User: What surface does this 93-residue minibinder cover? Its target is a 2-oxoacid dehydrogenase acyltransferase catalytic domain-containing protein from Actinomycetota.

Target: MSEPTDLVTPPADVTVAEGTKRGTATTRVPTRVQTAIARRMAEVRATVPTWTASVDVDVQDLADRLPGGAELVDAVAKAVGVALRTHERVNGTWRDGGIETWTQANLALAVDLRGESIVLPTILDAGGQSLEGIAVRRAELQAKAHEGSLRAPDSAGPTFALIDGGAGGPDRFDAIMPPGVGAALAIGAPRRRPWVVGDELRPRLVVTLTLTADHRAIYPSHGGSFLRAVADLLEEPSGILGAA

Starting binder: DEELRKRIEELREDLAAMAEAIRALQKYLKKLQKRLREAIDRLNNNPGNPAEIYIEIIAIRSKMFETQQLIRLVQYVYAADLAEYEELLKEAQ

Expert: Two binder helices lie across the target's N-terminal segment, a helix bearing R32, R39 and R40, strands around I118, and loops from G165 to P179. Structures and outcomes here are all computed by a model, with nothing measured in a lab.

User: What does A17->V + R72->A + L73->E + Y76->M do?

Expert: The calculation strongly disfavors it. On the second helix, E73 puts charge against the target's nonpolar I37 and I176, a likely cost. M76 covers less than tyrosine, and A72 loses target L120. V17 keeps its contact.

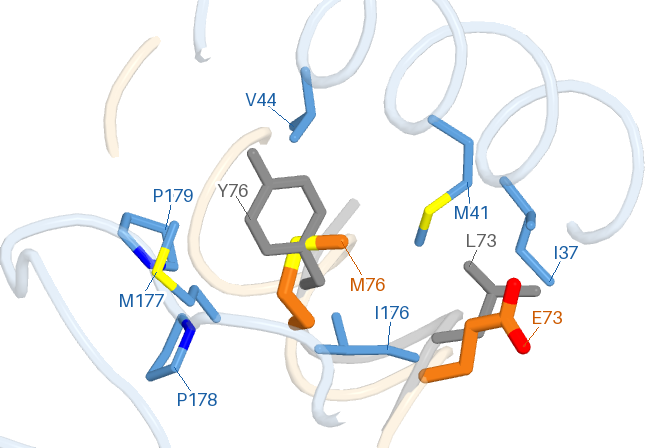
Binder edits Y76->M and L73->E near target M41 and I176, with old side chains gray, new ones orange and target residues blue. Throughout, dashed lines are the polar contacts of just the one model drawn; the text follows the consensus of the predictions, so the two can differ.

User: And Q26->N + A80->M?

Expert: A predicted gain, making this the running best. On the first helix, N26 hydrogen-bonds to the target's G115 backbone instead of S117. The longer M80 reaches beyond target R40 to V44 and P179, plausibly burying more nonpolar surface. Either edit could be responsible.

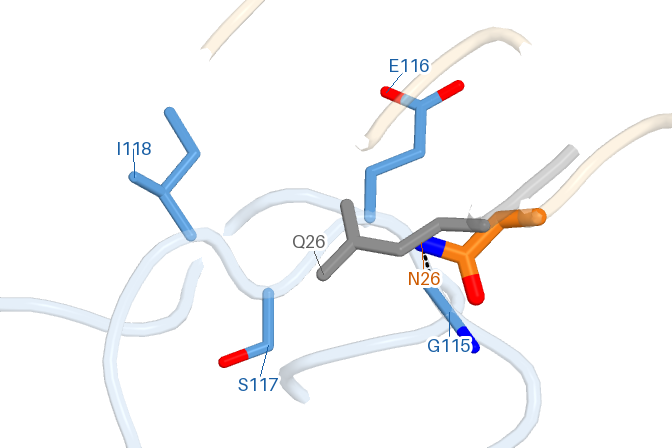
Q26->N beside target G115 to I118.

User: From there, R72->K + Q75->H?

Expert: A large predicted loss. K72 keeps arginine's hydrogen bond to the target's D164 backbone but drops the one to A110. H75 adds a bond to target I118, so contacts hardly explain so steep a fall.

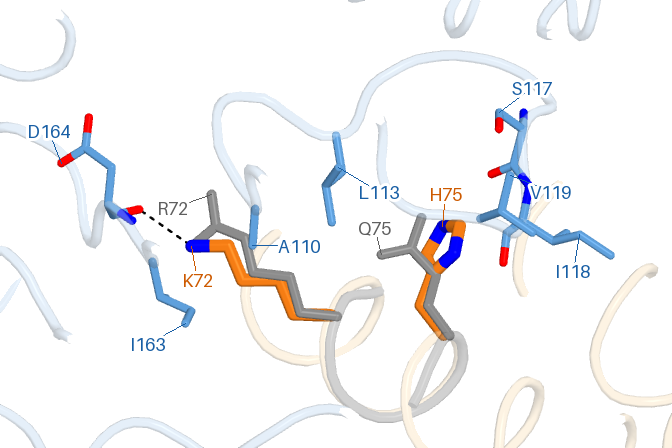
R72->K and Q75->H near target A110, I118 and D164.

User: What about D14->E + F65->L + Y78->F?

Expert: This mutant is disfavored. L65 only grazes the target's glycine-rich loop, which may suit a flat ring better. E14 retains the salt bridge to target R39 but loses that to R32, while F78 still meets target I118.

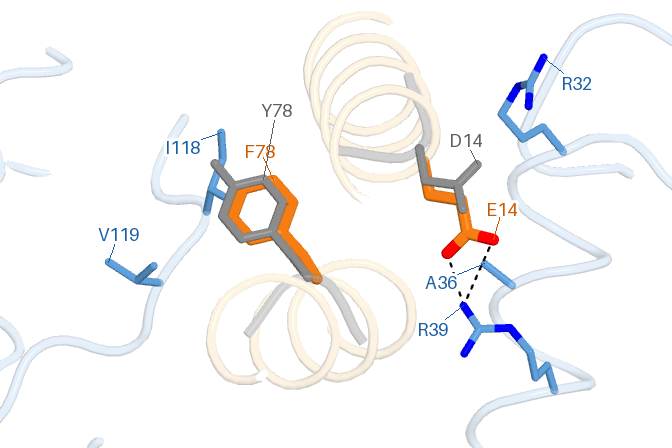
D14->E and Y78->F with target R32, R39 and I118.

User: F65->E + M80->A?

Expert: The result is a predicted loss. E65 skims the target loop where phenylalanine lay, and A80 no longer reaches target V44. Both give up nonpolar contact, a plausible cause.

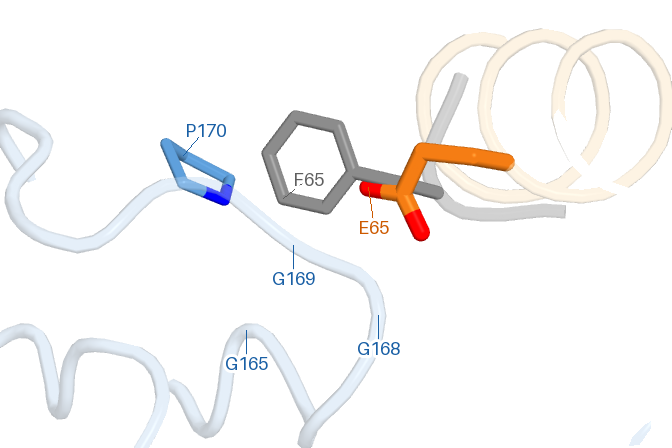
F65->E beside target G165, G168, G169 and P170.

User: How does D14->R + Y28->K + Q69->L + R72->K fare?

Expert: It is heavily disfavored. R14 replaces salt bridges with a positive charge near target R39 and R40, probably repelling them. K28 leaves the target's N-terminal segment and K72 loses backbone hydrogen bonds, though L69 settles against target F173.

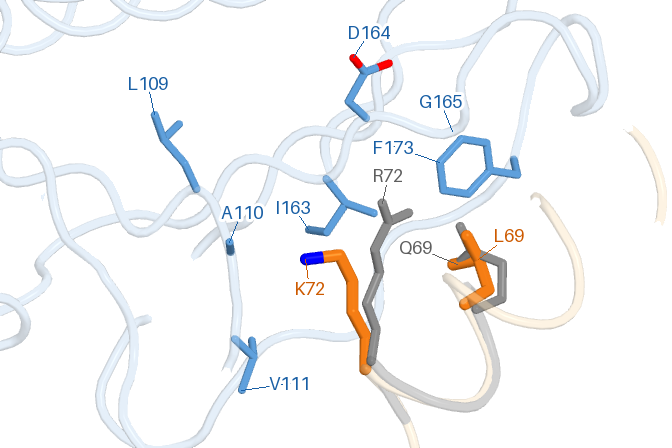
R72->K and Q69->L near target I163, D164 and F173.

User: N26->G + Q69->V + Y76->V?

Expert: The prediction is about level, so the running best stays. G26 loses its hydrogen bond, V69 has no lasting contact, and V76 keeps only target I176 from tyrosine's broad patch. New first-helix contacts may compensate.

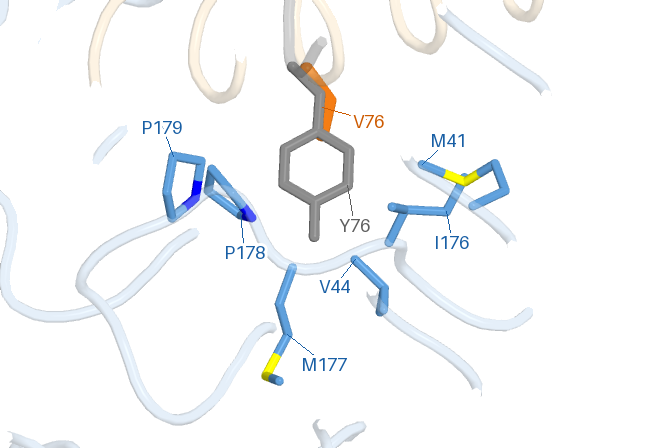
Y76->V with target M41, V44 and I176 to P179.

User: D14->E + D81->W?

Expert: A large predicted loss, and the model cannot place the binder reliably. Both aspartates pair with target arginines in the running best. Bulky tryptophan may fit poorly beside target R39 and R40, but the new contacts are unknown.

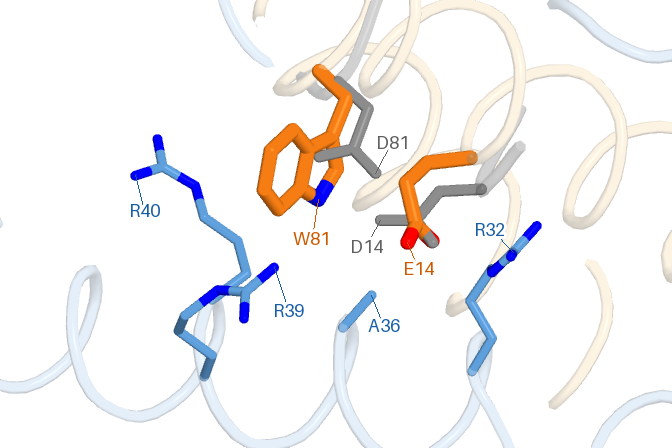
D14->E and D81->W with target R32, R39 and R40.

User: F65->Y + V77->Q?

Expert: The calculation disfavors this sharply. Y65 covers less of the target's glycine-rich loop. Q77 hydrogen-bonds to the target's A36 backbone, but may be too long for valine's niche against that helix; binder D14 also loses its bridge to target R39.

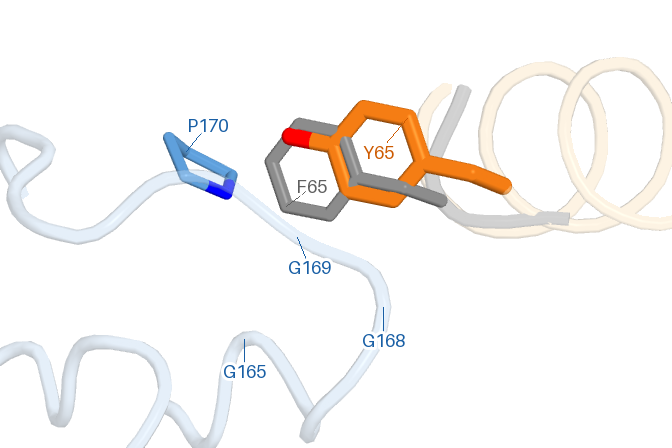
F65->Y beside target G165, G168, G169 and P170.

User: Q33->Y + R37->D + D81->N?

Expert: This one is favored and becomes the running best. Y33 keeps glutamine's contact with target R114 and adds a hydrogen bond to D112. D37 has no stable partner, though negative charge may suit the vicinity of R114. N81 trades salt bridges for a hydrogen bond to target R40.

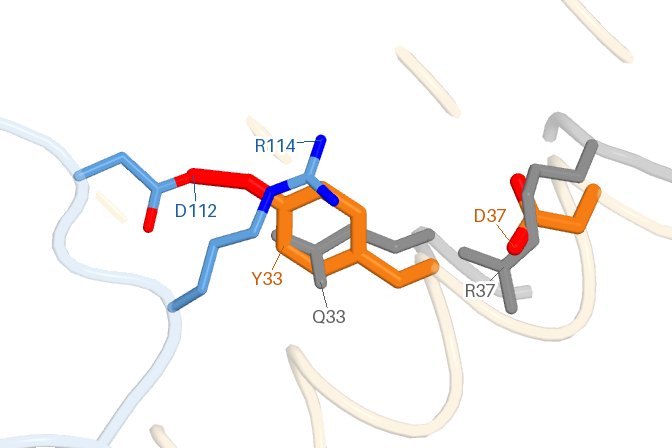
Q33->Y and R37->D near target D112 and R114.

User: Next, A24->G + Y28->K + V74->I + V77->T?

Expert: Essentially no predicted change, and the edits are not kept. G24 and K28 let go of the target's N-terminal segment. I74 still meets target V33, and T77, shaped like valine, preserves contact with target A36, I37 and R40.

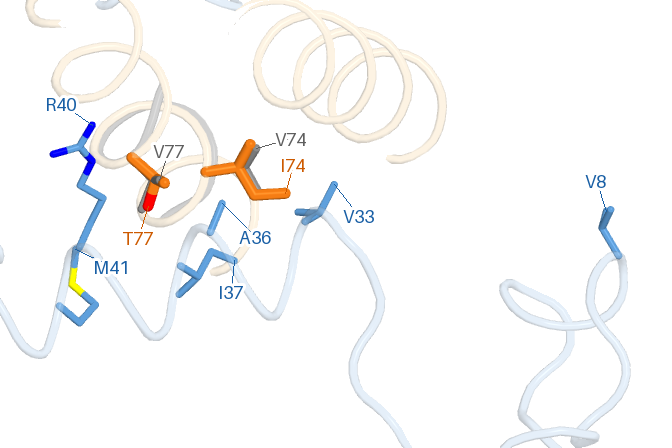
V77->T and V74->I with target V33, A36, I37 and R40.

User: D14->W + A24->M + Y33->F?

Expert: It brings a large predicted loss. W14 spreads over the target helix but cannot form aspartate's salt bridge to R32, and F33 lacks the hydroxyl that bonded to target D112. Those polar losses may outweigh M24 reaching target V8.

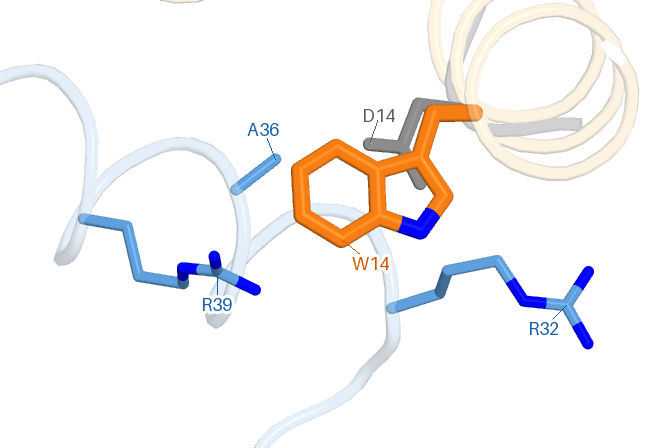
D14->W beside target R32, A36 and R39.

User: M18->L + Q68->K + Q75->M + Y76->F?

Expert: The calculation favors it, giving a new running best. L18 adds target A36 to V33, and K68 turns a hydrogen bond with target D112 into a salt bridge. M75 stays on target I118 without glutamine's hydrogen bond, while F76 picks up target M41, V44 and P179. Charge pairing and nonpolar fit could both contribute.

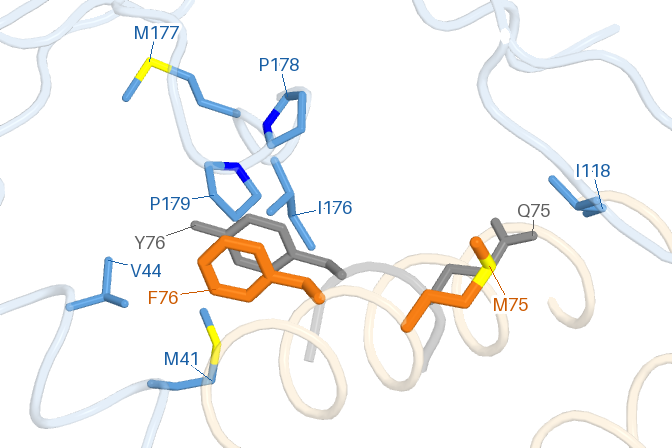
Y76->F and Q75->M with target M41, V44, I118 and I176.

User: On that design, R7->N + F65->L + V77->K?

Expert: Strongly disfavored, with no trustworthy binding arrangement. Removing binder R7 should ease repulsion from target R39 and R40, but K77 would introduce a long, positive side chain beside R40, and L65 removes the ring from the target loop. These explanations remain guesses.

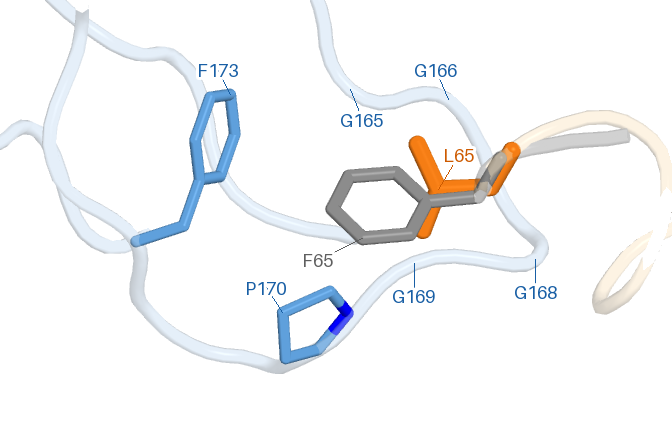
F65->L, laid onto the earlier design's pose, near target G165, G169, P170 and F173.

User: L70->S + R72->E + F76->W?

Expert: The calculation sees little difference, so the running best stands. S70 gives up a faint contact with target T5, and E72 only brushes target I163, suggesting arginine is dispensable here. W76 keeps target I176 and P179, exchanging M41 and V44 for L120 and P178.

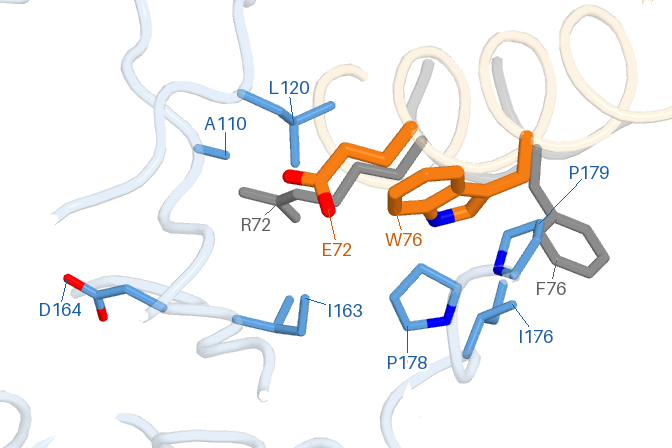
F76->W and R72->E near target L120, I163, I176 and P179.

User: D14->L + L18->Q + F65->L + M75->I?

Expert: The predicted loss is large. L14 forfeits the salt bridge to target R32, polar Q18 loosens from target V33 and A36, and L65 retains only G169 of the target loop. I75 adds target L120, apparently too little to compensate.

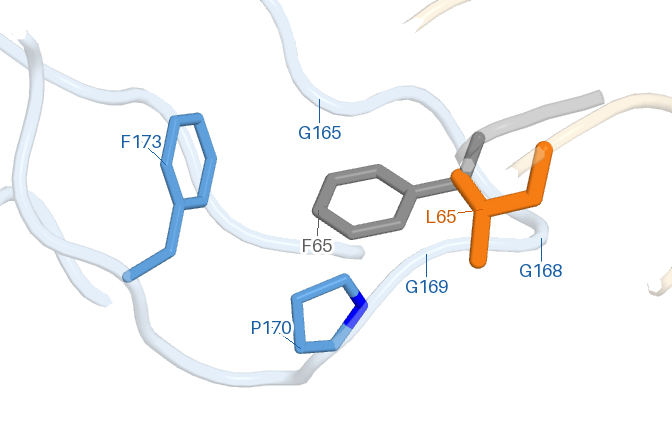
F65->L beside target G165, G169, P170 and F173.

User: E10->A + D14->L + R72->K?

Expert: This mutant is strongly disfavored. Removing both acids breaks the salt bridges to target R39 and R32, and neighboring first-helix contacts go too, suggesting those charges anchor the helix. K72 sits only loosely near target I163.

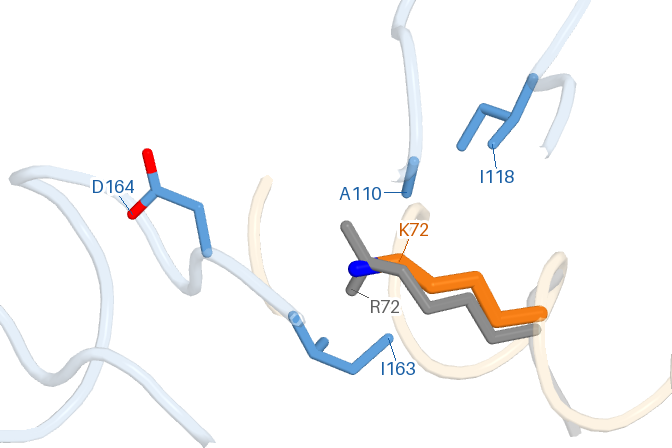
R72->K near target A110, I118, I163 and D164.

User: Which design is best overall?

Expert: The one carrying M18->L + Q26->N + Q33->Y + R37->D + Q68->K + Q75->M + Y76->F + A80->M + D81->N. It shows a large predicted gain over the start, with a confidently modelled interface.

Final binder: DEELRKRIEELREDLAALAEAIRALNKYLKKLYKRLDEAIDRLNNNPGNPAEIYIEIIAIRSKMFETKQLIRLVMFVYAMNLAEYEELLKEAQ

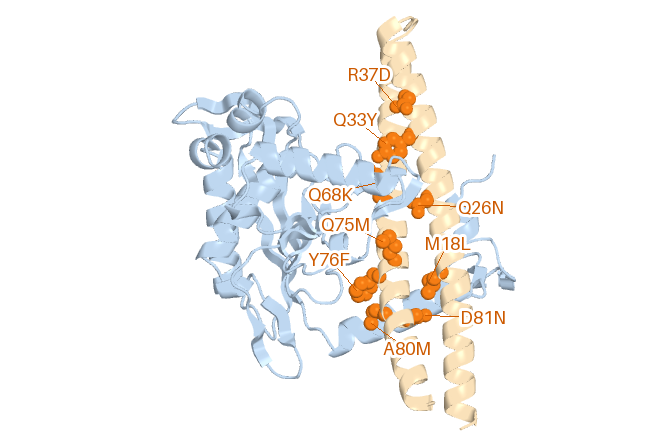
The whole final complex, with the target pale blue, the binder pale orange and side chains that differ from the start as orange spheres.

User: What does this target want from a binder?

Expert: Edits always come in groups, so single-position lessons are inferences. The predictions favor acids facing the target's arginine-rich helix: binder E10 at R39, and especially D14 at R32. Every mutant replacing D14 is disfavored, even with glutamate, as is every mutant replacing F65, whose ring lies on the glycine-rich loop.

They also favor nonpolar binder residues L18, L73, F76 and M80 along the target surface from V33 to V44 and around I176, with M75 on I118. Binder position 77 suits compact valine or threonine. Around target D112 and R114, the favored set is binder Y33, K68 and D37, offering a hydrogen bond and complementary charges.

Binder positions 28, 70 and 76 tolerate some change. Position 72 is ambiguous: glutamate appears in a neutral mutant, lysine only in disfavored ones. The predictions argue against new positive charge near target R39 and R40, an acid at binder position 73, long polar side chains at 77, and tryptophan at 14 or 81.